An asparagine sits in a loop of ribonuclease P protein component 1, flanked by a leucine and a lysine, where both its side chain and its backbone are within a binder's reach. This protein, from a Candidatus Woesearchaeota archaeon, was the target for a nanobody (VHH) that a script altered step by step. Every structure and binding outcome below came from a prediction model, and none was measured.

Target sequence: MEKNVDILRGEFIGKQVKALNKGTEGKIIDESKNSFLIRTKNNMKKRLLKQNALFELKLKSGNALIDGNSILMKPEDRIKIRKPAQRVPKI

Starting nanobody: QVQLAESGGGLVQPGGSLRLSCSASGGLFGIQYVGWYRQAPGKQRELVASIILLGIPTTNYADSVKGRFTISRDNVEKRVYLEMNNLKPEDTAVYYCNAYIDYRSYWGQGTQVTVSS

A model of the two together, with the target as the first chain:
Amino acid sequence: MEKNVDILRGEFIGKQVKALNKGTEGKIIDESKNSFLIRTKNNMKKRLLKQNALFELKLKSGNALIDGNSILMKPEDRIKIRKPAQRVPKI
Amino acid sequence: QVQLAESGGGLVQPGGSLRLSCSASGGLFGIQYVGWYRQAPGKQRELVASIILLGIPTTNYADSVKGRFTISRDNVEKRVYLEMNNLKPEDTAVYYCNAYIDYRSYWGQGTQVTVSS
């Protein structure tokens, strides 16, 4: 089982994500402080805002539920998180 | 084992109203999210309305239903509702509830909504 701090400190680029609040999903191709850039299965690029969003992130160990407000930071800052702002349990 | 059940579907005339209900057997502790989805024949399943329950509840609606549909929850009965008003033929679909309960995703079996003269 992957601990939530390990998930939040991991690389998100290349992983499948779904924004549950909007139903949009795709593979993360870039990450910024405020958003993910994803590629959908229709090969379209879409930007998913992190603020007020709930993400389902697909991992080899199972899906993780990530509160977008807890990751409103640059990727380089996110990998330095010492205590998680939310619980991200195994699925 | 949690199982979700939708109810409240049926046949209505255009302009009519229905209220869908989503309930869970086996426990409702730790509800984080409920989304109502619909799928019409030949179309992909689409999110219609959602409520995020982590912190202050936050709702979202698809543009096609905004102002006509309302998602809500009943904390006492542990149910989530989708109130659908001013229904149109294009709202015809099977409606599904999806919930994250204790960080696990569950889907109901679906309930048919048909809007037809």
């Amino acid at each position: 089982m992957e601990k939530n701090v390990d998930i939040l400190r991991g690389e998100f680029i290349g992983k499948q994500v779904k924004a549950l609040n909007k139903g949009t999903e795709g593979k993360i191709i870039d990450e910024s402080k405020n958003s993910f850039l994803i590629r959908t299965k229709n090969n379209m690029k879409k930007r998913l805002l992190k603020q007020n969003a709930l993400f389902e992130l697909k991992l080899k160990s199972g899906n993780a539920l990530i509160d977008g407000n807890s990751i409103l930071m640059k990727p380089e800052d996110r990998i330095k998180i010492r205590k998680p702002a939310q619980r991200v349990p195994k699925i | 084992q949690v199982q979700l059940a939708e109810s409240g579907g049926g046949l209505v005339q255009p302009g009519g109203s229905l209220r869908l209900s989503c309930s869970a057997s086996g426990g409702l502790f730790g509800i984080q999210y409920v989304g109502w989805y619909r799928q019409a024949p030949g179309k992909q399943r689409e999110l219609v309305a959602s409520i995020i329950l982590l912190g202050i509840p936050t709702t979202n609606y698809a543009d096609s239903v905004k102002g006509r549909f309302t998602i809500s929850r009943d904390n006492v009965e542990k149910r989530v509702y989708l109130e659908m008003n001013n229904l149109k033929p294009e709202d015809t679909a099977v409606y599904y509830c999806n919930a994250y309960i204790d960080y696990r995703s569950y889907w109901g079996q679906g309930t048919q909504v048909t809007v037809s003269s």

Residues are numbered sequentially along each chain, not by an antibody scheme. The asparagine is the target's Asn21, and at the start the nanobody's Leu47, Ser50, Ile52 and Asn60 gathered around it. The nanobody's Tyr33 lay against target Leu20 and Leu54, while its Gln32, Tyr100 and Tyr103 met target Leu65. Each step was compared with the baseline, the best design up to that point.

## Step 1: Position 52

I52F, in CDR2, was predicted to impair binding. The isoleucine had nestled against target Asn21, Ala53 and Leu54, whereas the phenylalanine variant could not be docked with confidence. A rigid ring may have been too bulky for that space, and Ile52 stayed.

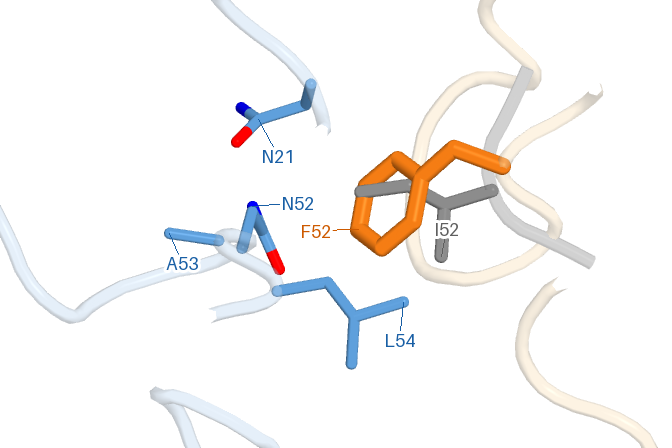
I52F near target Asn21, Asn52, Ala53 and Leu54, with the old side chain in gray, the new one in orange and target residues in blue. In every panel, a dashed line is a polar contact in that particular model; the text counts only contacts that most of the models share.

## Step 2: Position 58

With T58I, also in CDR2, predicted affinity rose. Threonine had made no lasting contact, but isoleucine rested against target Asn52, and the nanobody's Leu54 now reached target Asp67. The longer, nonpolar side chain probably covered surface that threonine had left open. The change entered the baseline.

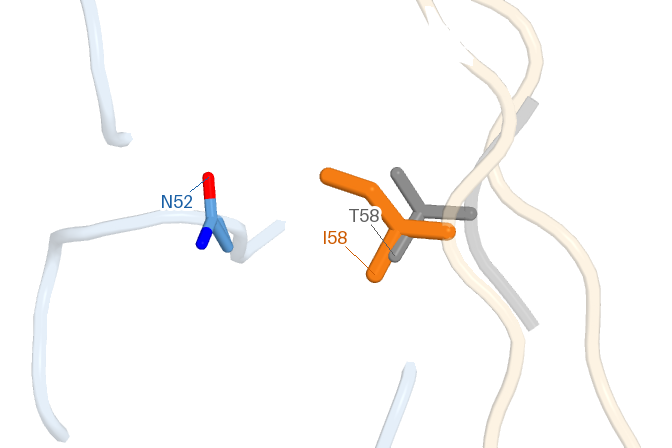
T58I beside target Asn52.

## Step 3: Position 50

S50Y came out far behind in the prediction and was dropped. This CDR2 serine had hydrogen-bonded to the backbone of target Asn21, and with tyrosine no reliable binding arrangement emerged. So close to the target's main chain, there was probably no room for a ring.

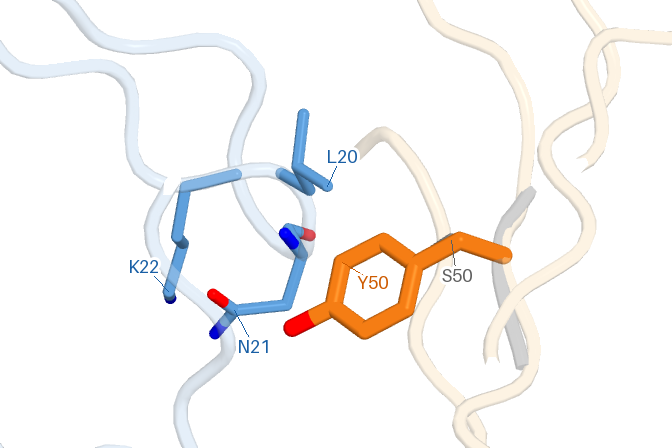
S50Y laid onto the earlier design's pose, with target Leu20, Asn21 and Lys22.

## Step 4: Position 32

Q32D, in CDR1, left predicted binding about the same. Aspartate kept glutamine's contact with target Leu65 and added a salt bridge to target Arg87, but the nanobody shifted. Its Tyr33 and Ser50 settled against target Asn21, while Ser50 lost its hydrogen bond and the nanobody's Leu54 left target Asp67. Gains and losses may have cancelled, and Gln32 remained.

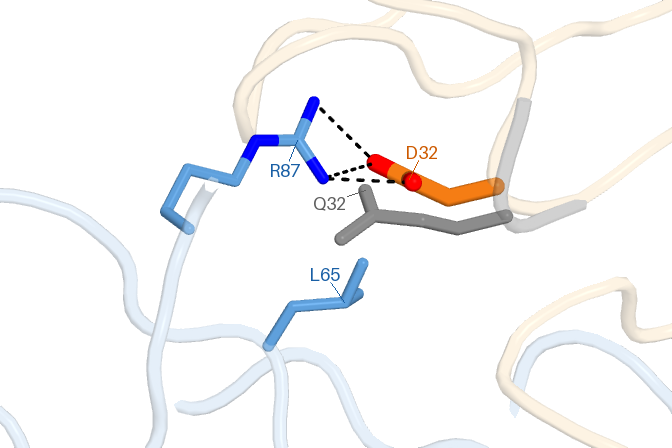
Q32D with target Leu65 and Arg87.

## Step 5: Position 33

The modelled interaction got stronger with Y33F, in CDR1. Removing the hydroxyl cost a hydrogen bond to the backbone of target Leu20, but the ring still lay on target Leu20 and Leu54 and now met Asn21 too. The nanobody's Ser50 traded its hydrogen bond to Asn21 for simple packing. The ring's fit apparently mattered more than those bonds, and Phe33 was carried forward.

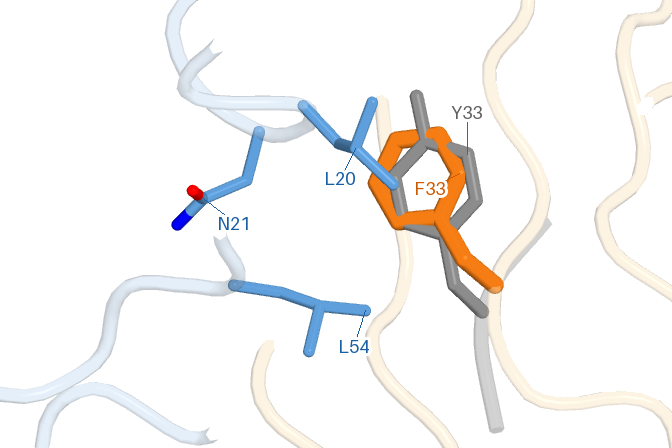
Y33F among target Leu20, Asn21 and Leu54.

## Step 6: Position 55

G55N, in CDR2, was predicted to improve binding and joined the baseline. Glycine had made no consistent contact, and asparagine only grazed target Asp67. An amide is a reasonable neighbour for a carboxylate, but so faint a contact did not explain the gain.

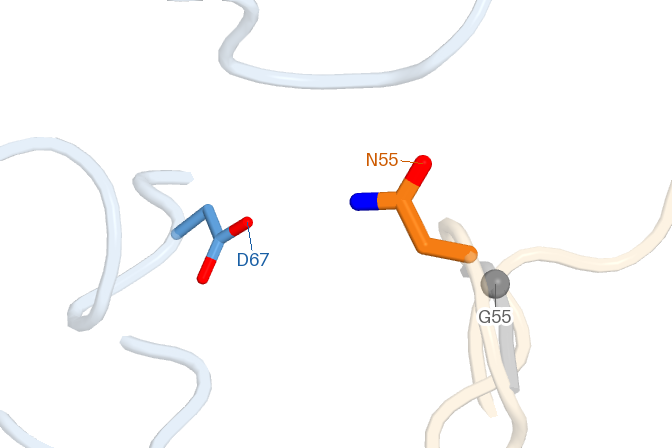
G55N near target Asp67.

## Step 7: Position 54

L54M, in CDR2, made no real difference to predicted affinity. The nanobody's leucine had leaned on target Asp67, while methionine lay against the target's Leu54, and the neighbouring Asn55 gained a hydrogen bond to Asp67. This looked like an even trade, so the leucine stayed.

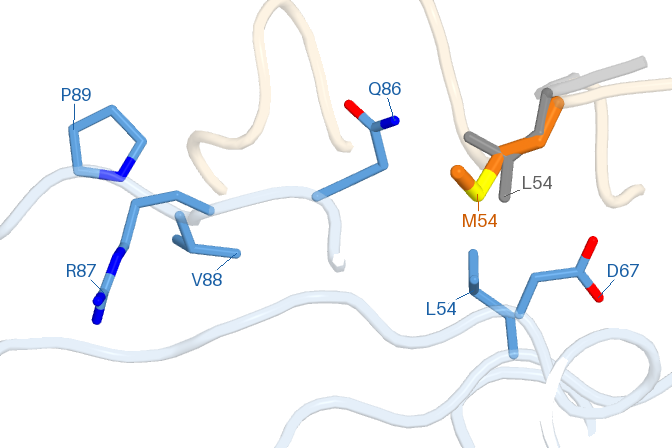
The nanobody's L54M with target Leu54, Asp67 and the stretch from Gln86 to Pro89.

## Step 8: Positions 29, 30 and 56

F29L/G30V/I56R came out ahead in the prediction, and all three changes were kept. The CDR1 positions, 29 and 30, had no stable contact with the target before or after. In CDR2, Arg56 brushed target Asn52, where isoleucine had made no regular contact, and framework Asn60 gained a hydrogen bond to target Lys22. Altered loop shapes may have helped, but no single change could be credited.

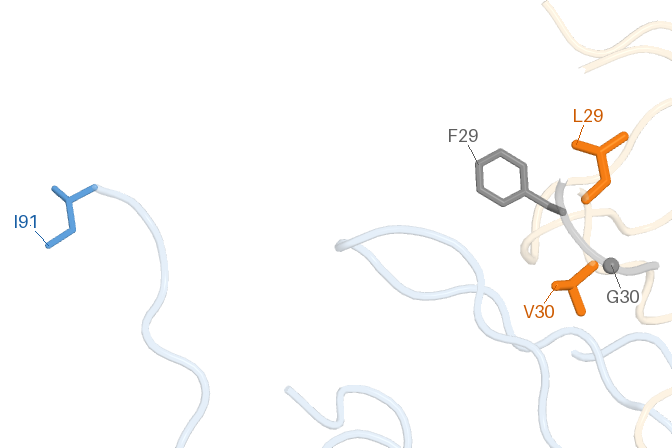
F29L and G30V, with target Ile91.

## Step 9: Position 103

By the model, the nanobody was about as likely to bind with Y103M, in CDR3, as without it. Methionine preserved tyrosine's contact with target Leu65 and also reached Ala64. A flexible nonpolar chain seemed able to stand in for the ring, but with nothing gained overall, Tyr103 stayed.

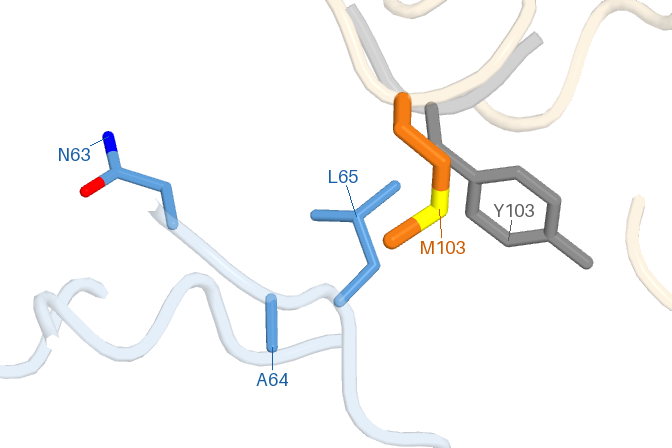
Y103M beside target Asn63, Ala64 and Leu65.

## Step 10: Position 32 again

Predicted affinity fell sharply with Q32F. Phenylalanine touched target Leu65 just as glutamine had, and the nanobody's Ser50 picked up packing against target Asn21. These contacts did not account for the drop, although the earlier tolerance of aspartate suggested a preference for a polar or less bulky residue. Gln32 was retained.

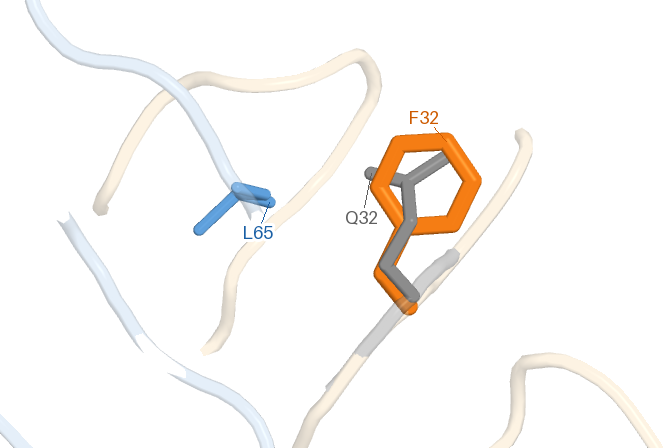
Q32F next to target Leu65.

## Step 11: Position 58 again

I58A made the modelled interaction much weaker and was discarded. Alanine lost isoleucine's contact with target Asn52, and a new hydrogen bond from the nanobody's Asn55 to target Asp67 did not make up the difference. Together with the threonine of the starting design, this suggested that position 58 needed enough nonpolar length to reach the target.

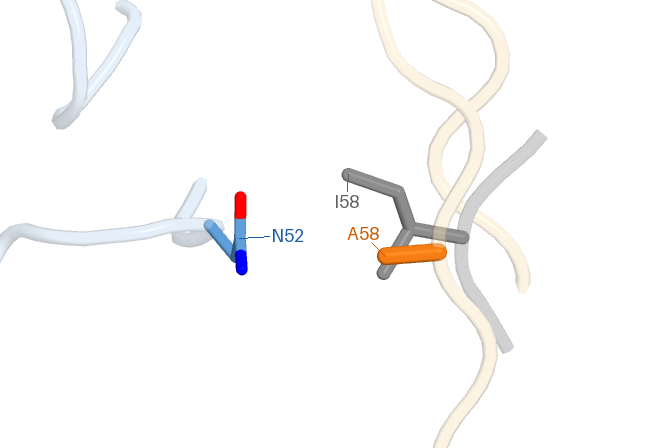
I58A beside target Asn52.

## Step 12: Position 52 again

I52T was predicted to impair binding severely, so Ile52 stayed. Threonine held on to target Leu54 but no longer met Asn21 or Ala53. The nanobody's Asn60 also lost its hydrogen bonds to the target's Asn21 backbone and Lys22, although its Asn55 gained one to target Asp67. With both a larger ring and a smaller polar group falling behind, isoleucine appeared to match this space closely.

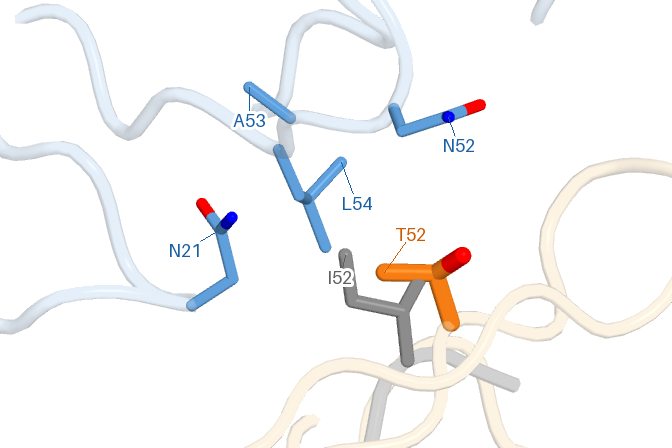
I52T with target Asn21, Asn52, Ala53 and Leu54.

## Step 13: Positions 33, 50 and 58

F33L/S50F/I58T left the nanobody far less likely to bind, by the model, and none of it was kept. In the baseline, Phe33 covered target Leu20, Asn21 and Leu54, Ser50 was again hydrogen-bonded to the Asn21 backbone, and Ile58 met target Asn52. The variant had no dependable placement. A ring at 50 and threonine at 58 had each fared poorly before, so leucine at 33 could not be judged separately.

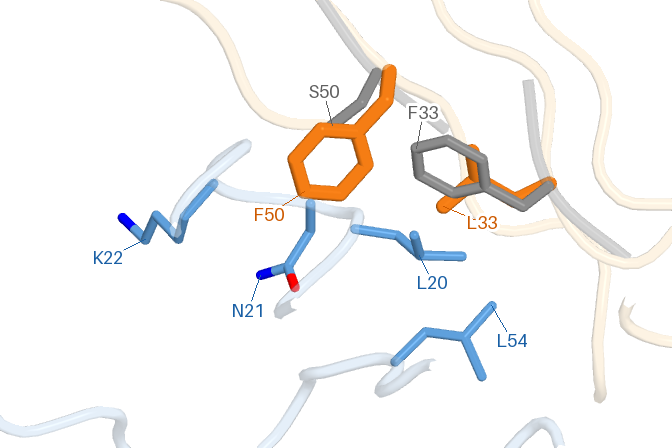
F33L and S50F laid onto the earlier design's pose, with target Leu20, Asn21, Lys22 and Leu54.

## Step 14: Position 100

Y100Q, in CDR3, brought a steep fall in predicted affinity. Glutamine kept tyrosine's hydrogen bond to target Glu56 and still touched target Leu20 and Leu65, but it no longer packed against Glu56. The nanobody shifted, and its Asn60 let go of target Lys22. The broad ring probably gave support that the hydrogen bond alone could not, and Tyr100 remained.

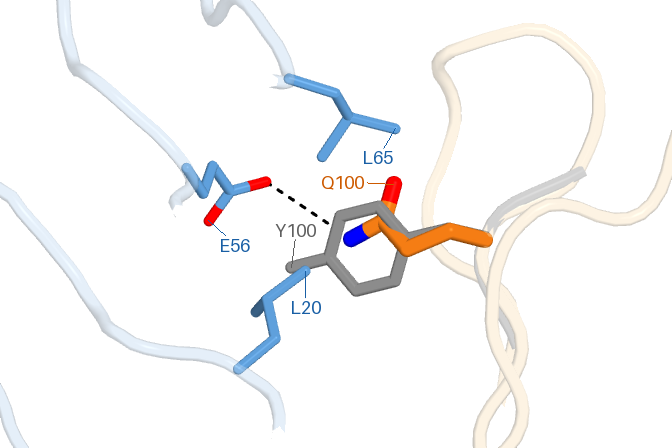
Y100Q among target Leu20, Glu56 and Leu65.

## Step 15: Positions 58, 100 and 103

I58L/Y100S/Y103F finished far behind the baseline in the prediction and was set aside. The original residues had met target Asn52, Leu20, Glu56 and Leu65, but the model could not place the variant with confidence. Losing the ring at 100 was a plausible cause, given the previous step, though the changes were not separated.

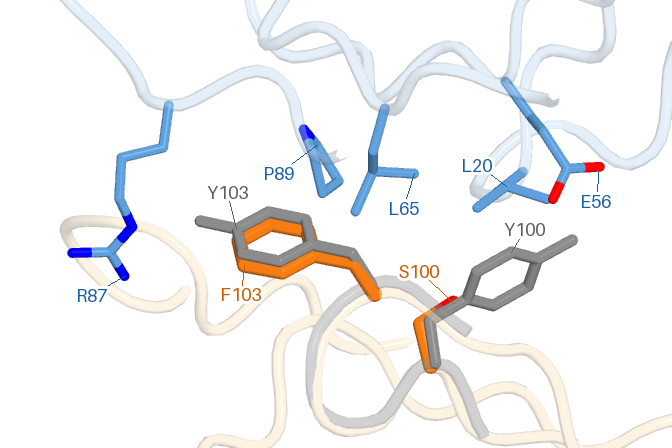
Y103F and Y100S with target Leu20, Glu56, Leu65, Arg87 and Pro89.

## Step 16: Position 33 again

With F33Q, the modelled interaction became far weaker. Phenylalanine had spanned target Leu20, Asn21 and Leu54, while glutamine yielded no convincing complex. A flexible polar amide was probably a poor cover for the two leucines, and Phe33 stayed.

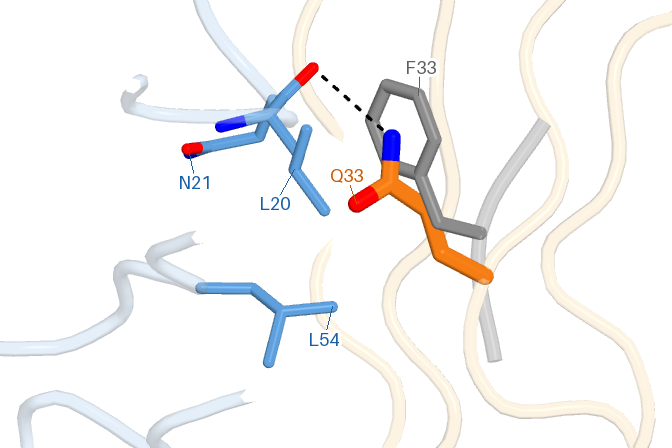
F33Q near target Leu20, Asn21 and Leu54.

## Step 17: Positions 33, 58 and 103

F33R/I58Y/Y103L was predicted to impair binding greatly and was not adopted. The variant had no trustworthy placement to compare with the old contacts at target Leu20, Asn21, Leu54, Asn52 and Leu65. Putting a charge against the leucines at position 33 may have been costly, but the other changes could have contributed.

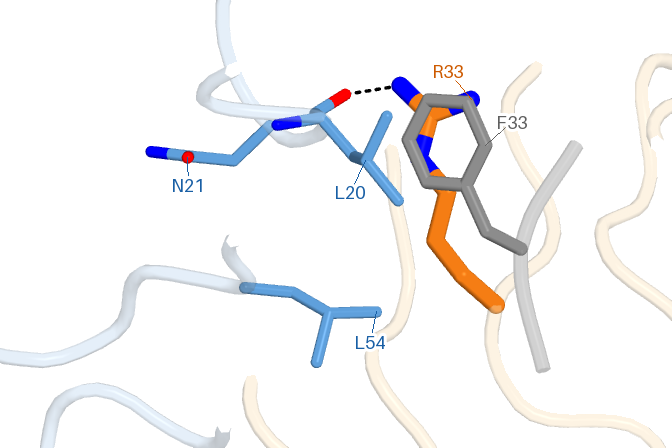
F33R near target Leu20, Asn21 and Leu54.

## What the predictions favor

The best design was the baseline reached in step 8, carrying F29L/G30V/Y33F/G55N/I56R/T58I. It came out far ahead of the starting nanobody in the prediction, with moderate confidence in its modelled interface.

Final nanobody: QVQLAESGGGLVQPGGSLRLSCSASGGLLVIQFVGWYRQAPGKQRELVASIILLNRPITNYADSVKGRFTISRDNVEKRVYLEMNNLKPEDTAVYYCNAYIDYRSYWGQGTQVTVSS

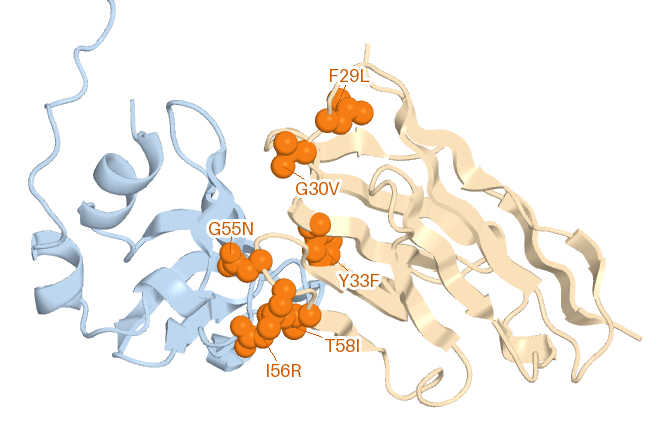
The whole final complex, with the target in pale blue, the nanobody in pale orange and side chains that differ from the start as orange spheres.

The predictions favored aromatic rings over the target's leucines. Phenylalanine did best at nanobody position 33, across target Leu20, Asn21 and Leu54. Tyrosine suited position 100, where it covered target Leu20 and Leu65 and hydrogen-bonded to Glu56. Near target Leu65, position 103 accepted tyrosine or methionine, and position 32 glutamine or aspartate.

Around the target's loops, size seemed to matter most. The model preferred isoleucine at nanobody position 52, against target Asn21, Ala53 and Leu54, and again at 58, against target Asn52. A small serine at 50 sat by the Asn21 backbone, supported by framework Leu47 and Asn60, which were never varied. Near target Asp67, asparagine was favored over glycine at 55, and either leucine or methionine served at 54.

The changes to avoid, by these predictions, were rings at nanobody positions 32, 50 and 52, glutamine in place of the rings at 33 and 100, and shorter side chains at 52 and 58. An added salt bridge or hydrogen bond did not by itself ensure a predicted gain, and close nonpolar fit appeared to be the better guide.